# Nanobody substitutions against a DinB-like domain-containing protein

The target was a DinB-like domain-containing protein from Acidobacteriota.

Target sequence: MLLFSIEFKWRRDVSEAAYIADELREIHEGNAWHGPSLREALDGITAEQAAARAIESAHSIWEIVGHITGWENVFSLRLEGTQTKAPDEDFPPVHKVSEEDWKQALAELDGTHARLLKVIASLSDAKLDEMIAGTGYSVRYLLHGIVRHHVYHAGQIVLLRKALLSEEPAGD

Starting nanobody, numbered sequentially along the chain: QVQLVESGGGLVQAGGSLRLSCAASGSDKRYYFWGWYRQAPGKQRELVAAIISRGNTGYADSVKGRFTLSRDNAKNTVYLQMNSLKPEDTAVYYCNVDTGDDYWGQGTQVTVSS

Modelled complex:
Amino acid sequence: MLLFSIEFKWRRDVSEAAYIADELREIHEGNAWHGPSLREALDGITAEQAAARAIESAHSIWEIVGHITGWENVFSLRLEGTQTKAPDEDFPPVHKVSEEDWKQALAELDGTHARLLKVIASLSDAKLDEMIAGTGYSVRYLLHGIVRHHVYHAGQIVLLRKALLSEEPAGD
Amino acid sequence: QVQLVESGGGLVQAGGSLRLSCAASGSDKRYYFWGWYRQAPGKQRELVAAIISRGNTGYADSVKGRFTLSRDNAKNTVYLQMNSLKPEDTAVYYCNVDTGDDYWGQGTQVTVSS
């Protein structure tokens, strides 16, 4: 098997890490291959809608946003070579329902996303096969996991948005 | 806009302790990341310890158990308590803050003599 043939498929204008960062950017910000991006799914959602339990046994949109933010912080630290525990609160509760706090939560989501992209873009291809301390998986495995994690939760938010925007009869 | 002032570096004998401080000032108060990097001569800069917006901390394996990061929100300051120092900890230590924009301190020298 010729190494040249395999490298030719991956020798575009960008590194593997940069390619994955671009994929994550699209999934978060827009032009995602699969459907609405995370930001598109959140567009126009009010604080009251975000805090609502549209599906009784499911997390609210706001709790899912907090979950994504918390995990992206942890992913960034792990990619930079630290041993970092899972977030203390996997789905942080919403203590106050206000548009100001919702806008702050969205700003935090976007800020942690931007930092995560910078961390990914700083990775060399040689780093991708390194194991992440304390986790049992490689950098490459984590990068693909981050993409899947983002898509998974974007799908949940899309469904919750649809449930909130459907006008169900008042006779629950 | 954020300005960072590092302090607490210096020369110490192996086994000793130092406490680094990074005080932030300016208009931005939302810190998504606040941490310490270090760079020894001829080596790449490495993350030593960081605290993120939700309170999680991360430590490099080489310092875990010896270094402790803490934050004083009232003083807008992060501390790195460095105990059981080794000659291998000799480096310039840089404070880094991310608010959406990336800010770096000027660096403070830590030298650990054998």

Every structure, gain, loss and neutral result described here was computed rather than measured.

## Around target Arg115 and the Gln83–Lys85 loop segment

The first variant changed binder asparagine 96 to glycine, in CDR3, and gave a large predicted loss against the starting design, which remained the parent. Asn96 had only grazed target Arg115, yet without it the nanobody could not be placed reliably on the target. So slight a contact does not explain the result. Glycine lacks a side chain and frees the backbone, so it may have loosened the base of CDR3.

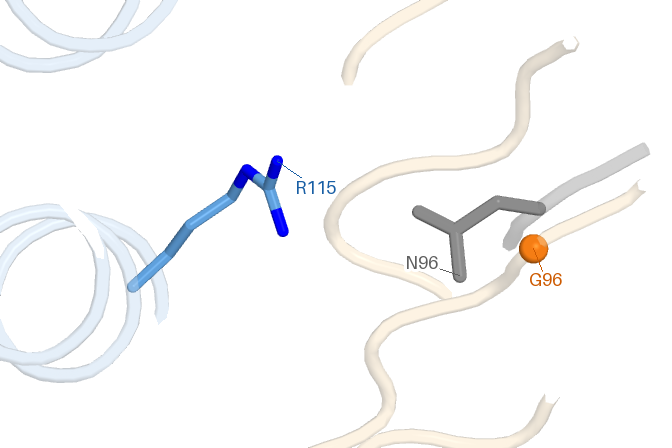
Asparagine 96 to glycine beside target Arg115, with the old side chain in gray, the new residue in orange and the target in blue. Here and below, any dashes link polar atoms that lie close in one sampled model; some don't hold up in repeat predictions, and the text doesn't count them.

Changing tyrosine 59 to phenylalanine in CDR2 was neutral in silico, and the parent was kept. Both residues made the same backbone-to-backbone hydrogen bond with target Gln83. A bond between main-chain atoms does not use the ring hydroxyl, which probably explains why removing it mattered so little.

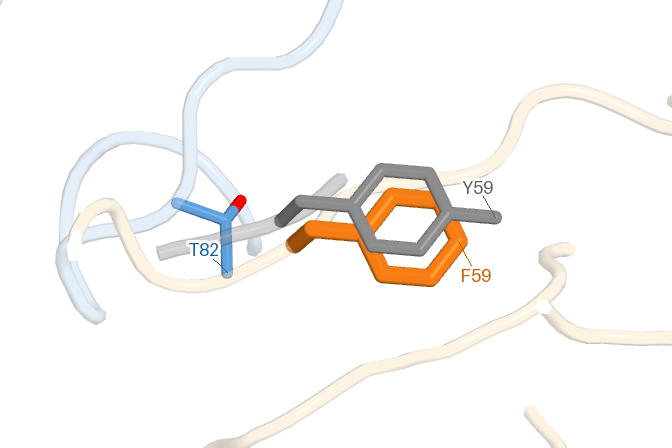
Tyrosine 59 to phenylalanine, with target Thr82.

Also in CDR2, asparagine 56 to lysine underperformed the parent by a wide margin in silico. Asn56 had hydrogen-bonded to the backbone of target Lys85, whereas the variant had no dependable binding pose. A short, neutral amide suits an exposed loop backbone, and lysine may have been too long, or poorly tolerated beside another positive charge.

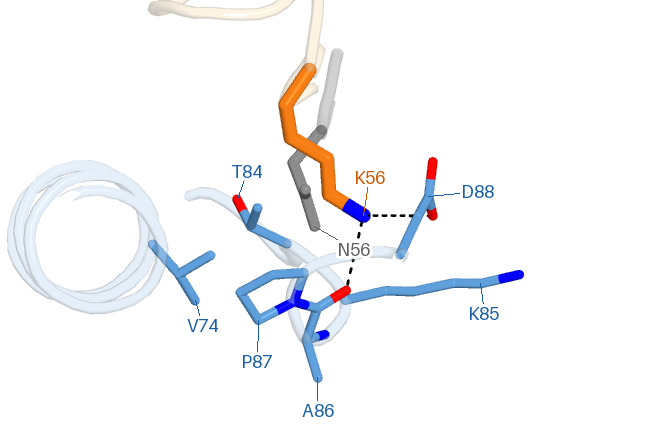
Asparagine 56 to lysine, with target Val74 and the loop from Thr84 to Asp88.

In CDR1, phenylalanine 33 to tyrosine produced a large predicted loss. Phe33 had rested against target Leu77 and Arg115, and with tyrosine the modelled complex became uncertain. The only addition was a hydroxyl, which suggests that this site had little room or no suitable partner for a polar group on the ring.

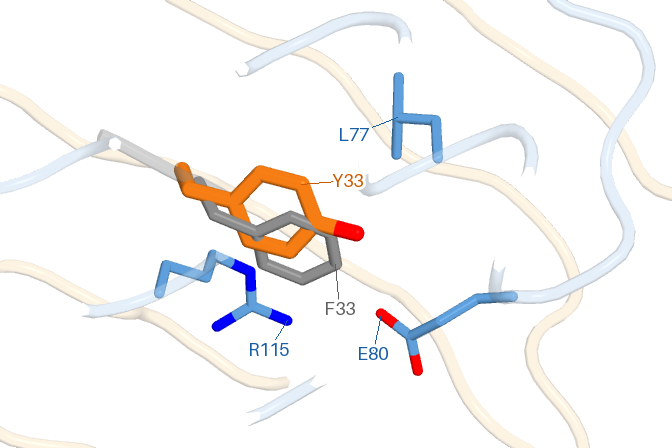
Phenylalanine 33 to tyrosine, laid onto the parent's pose, with target Leu77, Glu80 and Arg115.

## The CDR loops and the target's helical face

Substituting arginine 54 to proline in CDR2 made no appreciable predicted difference and was not carried forward. Arg54 had formed a salt bridge with target Glu108, while proline made no consistent contact. The bridge therefore appeared dispensable, as ion pairs often are when water competes for both charges.

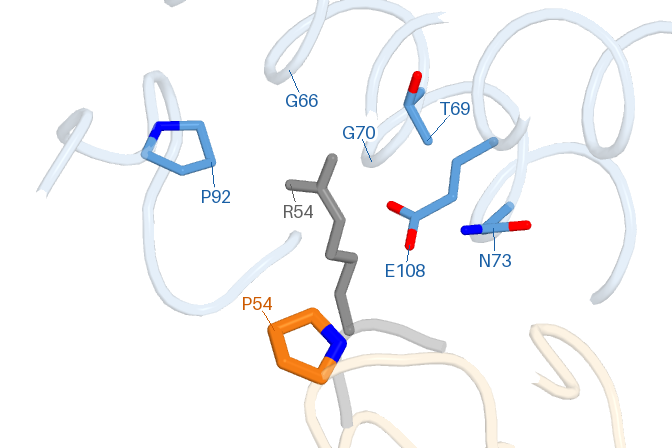
Arginine 54 to proline, with target residues including Gly70, Asn73 and Glu108.

The next variant combined arginine 54 to asparagine with threonine 57 to isoleucine, both in CDR2. It gave a large predicted gain and became the parent. Asn54 gave up the salt bridge to target Glu108 and only brushed target Pro87. Thr57 had made glancing contacts with target Leu77 and Gln83 to Lys85, whereas Ile57 hydrogen-bonded through its backbone to target Thr84.

Elsewhere, binder Tyr32 settled against target Thr112 and binder Asn56 against target Lys85, although binder Asp98 lost its salt bridge to target Lys118. CDR2 may have seated better along the target loop, but neither substitution could be credited alone.

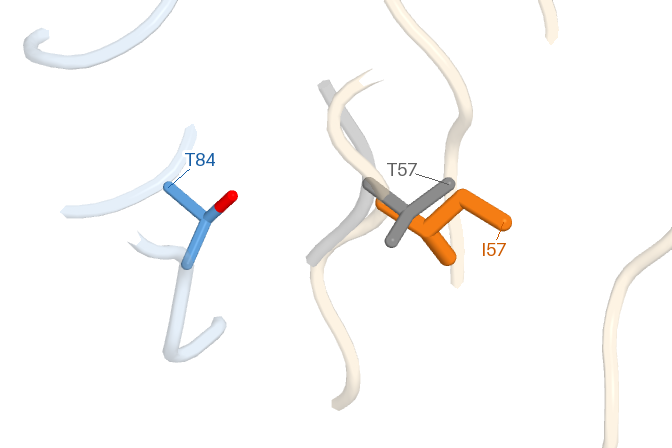
Threonine 57 to isoleucine, with target Thr84.

Threonine 99 to serine, in CDR3, outperformed the parent in silico and was carried forward. Neither residue made a persistent contact with the target, so direct contacts do not explain the gain. The backbone of binder Tyr32 did acquire a hydrogen bond to target Asn73, so losing the methyl group may have let the neighbouring loops adjust.

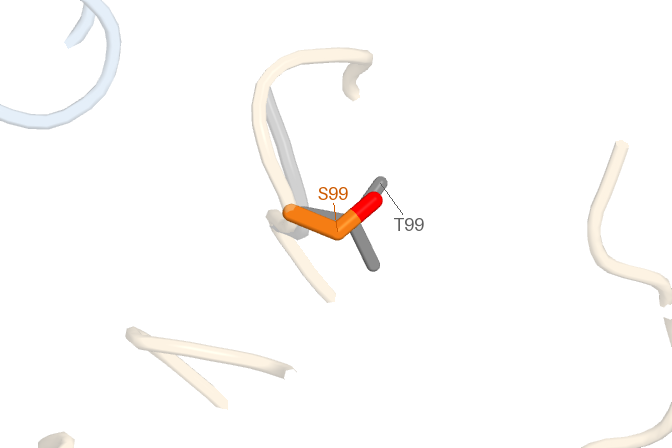
Threonine 99 to serine, with no target residue near enough to be drawn.

With arginine 30 to threonine in CDR1, the prediction was essentially unchanged, and Arg30 stayed. In this parent it formed a salt bridge with target Glu108, while the shorter threonine only just reached target Gln104. As at binder position 54, an arginine paired with that glutamate seemed to add little.

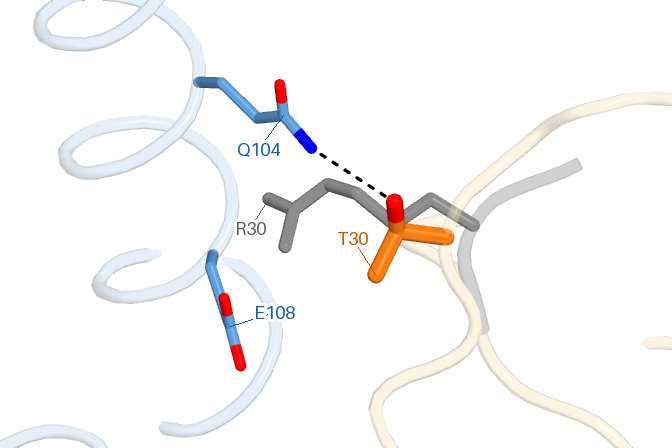
Arginine 30 to threonine, with target Gln104 and Glu108.

Alanine 50 to tryptophan, at the start of CDR2, brought a large predicted loss. Ala50 had lightly touched target Leu77, and the variant could not be docked convincingly. Although a nearby leucine can invite more hydrophobic packing, the space here was probably too small for an indole ring.

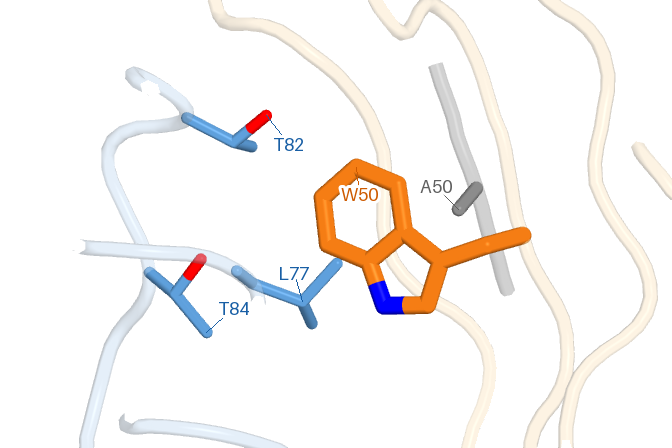
Alanine 50 to tryptophan, with target Leu77, Thr82 and Thr84.

Changing tyrosine 32 to isoleucine in CDR1 yielded a predicted gain and a new parent. Ile32 kept the backbone hydrogen bond to target Asn73 and still lay against target Gly111 and Thr112. It shed tyrosine's packing with target Glu108 and its hydrogen bond to the Gly111 backbone, while binder Arg30 gained contact with target Gln104. A glycine leaves a shallow hollow on a helix, which a compact, branched hydrophobic residue may have fitted better than a long aromatic one.

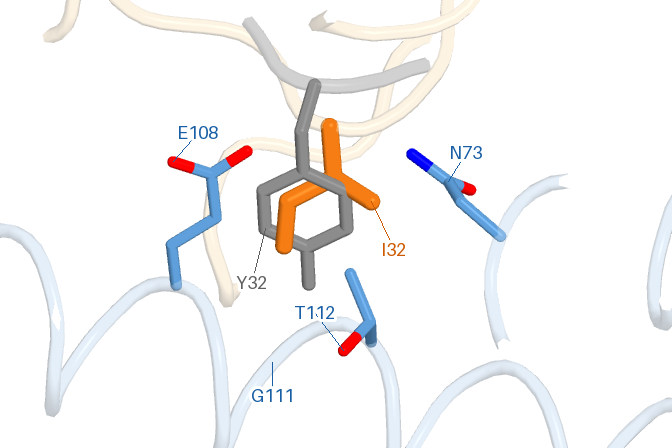
Tyrosine 32 to isoleucine, with target Asn73, Glu108, Gly111 and Thr112.

## CDR1, CDR2 and the target loop around Thr84

Pairing isoleucine 32 to threonine in CDR1 with asparagine 56 to glutamine in CDR2 gave a variant that strongly underperformed in silico. Thr32 lost isoleucine's packing and backbone hydrogen bond, keeping only faint contact with target Asn73 and Thr112. Gln56 bonded to the backbones of target Lys85 and Ala86 but no longer packed against Lys85. Binder Ile52 also left target Val74, and binder Ile57 lost its bond to target Thr84. Reduced hydrophobic surface at position 32, extra length at 56, or both could have been responsible.

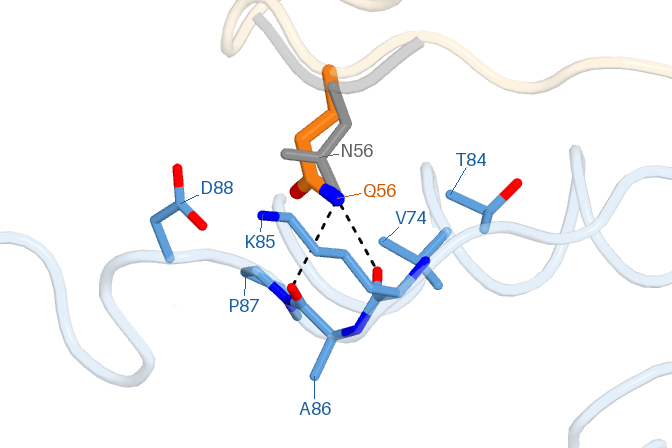
Asparagine 56 to glutamine, with target Val74 and Thr84 through Asp88.

Isoleucine 57 to leucine in CDR2 performed on a par with the parent in silico and was not adopted. The backbone hydrogen bond to target Thr84 survived, and binder Asn56 gained a bond to the same residue. Since position 57 engaged the target through its main chain, the branching of its side chain probably mattered little.

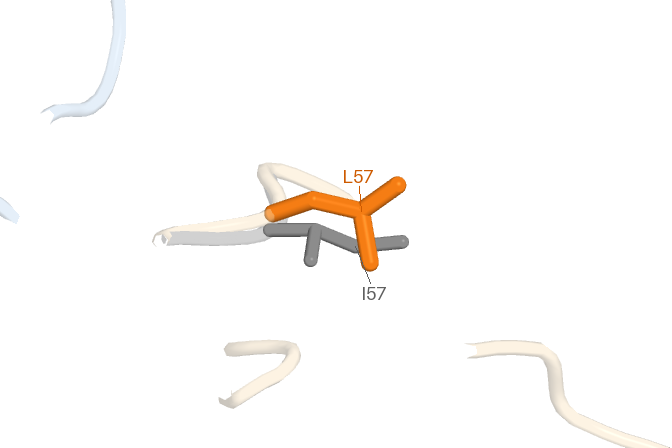
Isoleucine 57 to leucine, with no target residue close enough to appear.

Next door, asparagine 56 to histidine led to a large predicted loss. The ring leaned on target Lys85 and Pro87 but did not reproduce the hydrogen bond to the Lys85 backbone. Binder Asp61 gained packing with target Gln83, yet binder Ile52 lost target Val74 and binder Ile57 lost its bond to target Thr84. Lysine, glutamine and histidine are all larger than asparagine, suggesting that bulk here disturbed the fit of CDR2.

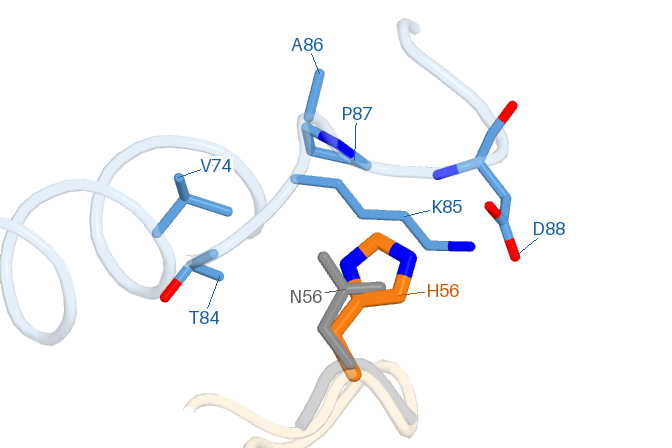
Asparagine 56 to histidine, with target Val74 and loop residues including Lys85 and Pro87.

The CDR1 variant phenylalanine 33 to histidine underperformed in silico. His33 stayed against target Arg115 and hydrogen-bonded to it, but lost the packing with target Leu77. Binder Asn56 added a bond to the backbone of target Ala86, while that between binder Ile57 and target Thr84 disappeared. Together with the tyrosine result, this pointed to a preference for a nonpolar ring, even over one offering a new hydrogen bond.

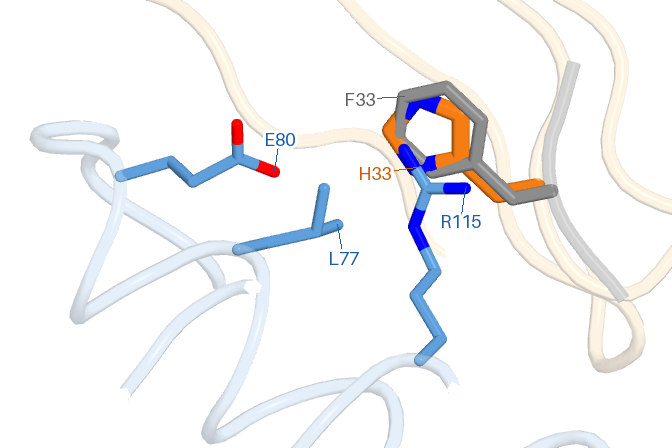
Phenylalanine 33 to histidine, with target Leu77, Glu80 and Arg115.

For asparagine 54 to leucine in CDR2, the predicted loss was large. Position 54 merely traded a marginal contact with target Pro87 for equally marginal ones with target Gly66, Gly70 and Pro92. The clearer changes lay elsewhere: binder Ile32 lost packing with target Thr112, binder Asn56 lost packing with target Lys85, and binder Ile57 lost its bond to target Thr84. A new bond from Asn56 to the backbone of target Ala86 evidently did not compensate. Because proline had earlier matched arginine here, size or polarity alone seemed an unlikely cause, and leucine may instead have shifted the loop.

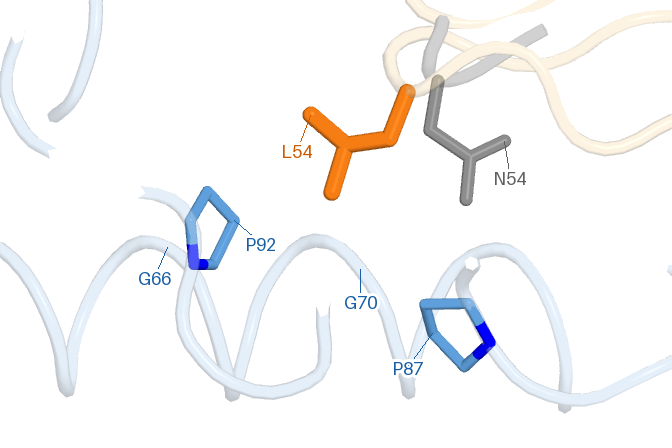
Asparagine 54 to leucine, with target Gly66, Gly70, Pro87 and Pro92.

## Around target Asn73 and Leu77

Serine 53 to threonine in CDR2, made together with asparagine 96 to arginine in CDR3, caused a large predicted loss. In the parent, Ser53 hydrogen-bonded to target Asn73 and Glu108, and Asn96 to target Arg115. The variant had no well-defined position on the target. The added methyl may have crowded the serine's site, or the new arginine may have repelled target Arg115, but their effects could not be separated.

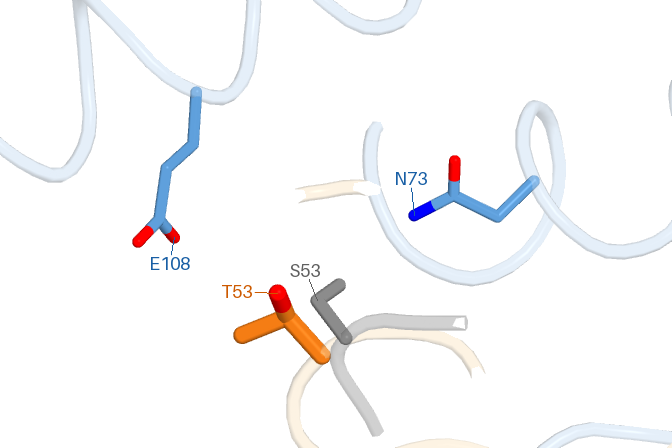
Serine 53 to threonine, with target Asn73 and Glu108.

Glycine 58 to threonine, in CDR2, underperformed the parent heavily in silico. Gly58 had skimmed target Leu77 and Thr82 to Thr84. Threonine packed against that leucine, but binder Ile52 lost target Val74, and binder Asn56 lost both its hydrogen bond and its packing with target Lys85. The new side chain probably acted as a wedge where glycine had allowed a close approach.

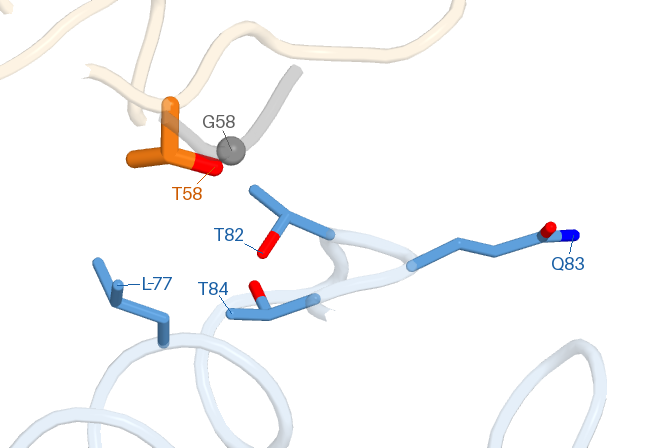
Glycine 58 to threonine, with target Leu77, Thr82, Gln83 and Thr84.

Isoleucine 52 to threonine, also in CDR2, gave a predicted gain and was kept. Thr52 still lay against target Asn73 and Leu77, though no longer against Val74. Binder Ser53 now packed with target Glu108, and binder Asn54 met target Gly70 and hydrogen-bonded to Asn73. In exchange, packing was lost between binder Phe33 and target Leu77, binder Asn56 and target Lys85, and binder Asp98 and target Arg115. The smaller side chain may have let the tip of CDR2 settle closer to the helices, outweighing those losses.

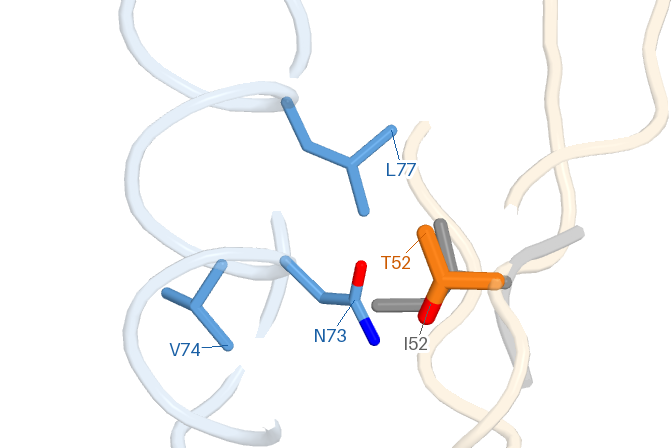
Isoleucine 52 to threonine, with target Asn73, Val74 and Leu77.

## The whole interface

The best design carried tyrosine 32 to isoleucine, isoleucine 52 to threonine, arginine 54 to asparagine, threonine 57 to isoleucine and threonine 99 to serine. It far outperformed the starting nanobody in silico, and its interface was predicted with confidence.

Final sequence: QVQLVESGGGLVQAGGSLRLSCAASGSDKRYIFWGWYRQAPGKQRELVAAITSNGNIGYADSVKGRFTLSRDNAKNTVYLQMNSLKPEDTAVYYCNVDSGDDYWGQGTQVTVSS

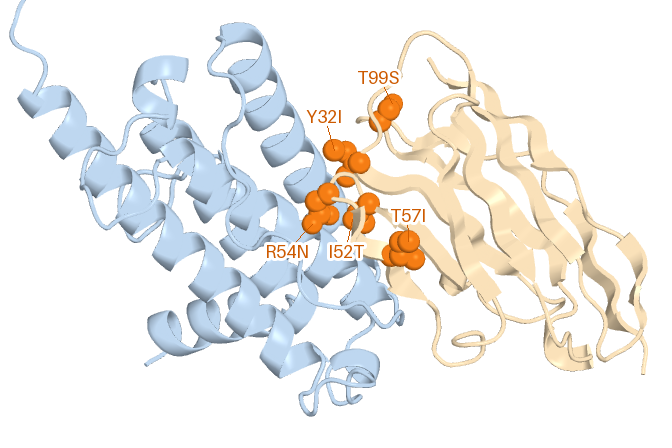
The final complex, with the target in pale blue, the binder in pale orange and side chains that differ from the start as orange spheres.

The predictions favored a closely seated CDR2 with small polar side chains. Binder Thr52, Ser53 and Asn54 gathered around target Asn73, reaching target Leu77, Glu108 and Gly70 respectively. Along the target loop from Gln83 to Lys85, binder Asn56 supplied a short amide and positions 57 and 59 supplied backbone hydrogen bonds. Isoleucine or leucine served at 57, and tyrosine or phenylalanine at 59.

In CDR1, they favored nonpolar side chains: isoleucine at 32 over target Gly111 and Thr112, and phenylalanine at 33 against target Arg115. In CDR3, they favored keeping Asn96 and placing serine at 99. Other contacts in the final model were never tested by substitution. Binder Asp98 and Asp102 formed salt bridges with target Arg115 and Lys118, while in the framework Tyr37 bonded to target Glu80 and Arg115, Leu47 lay against target Glu80 and Thr82, and Asp61 and Lys64 bonded to target Gln83.

The predictions disfavored added bulk at binder positions 50, 56 and 58, polar rings at 33, leucine at 54 and glycine at 96, and gave little reward for salt bridges to target Glu108. A new local contact did not rescue any variant that lost the hydrogen bonds holding CDR2 to target Thr84 or Lys85.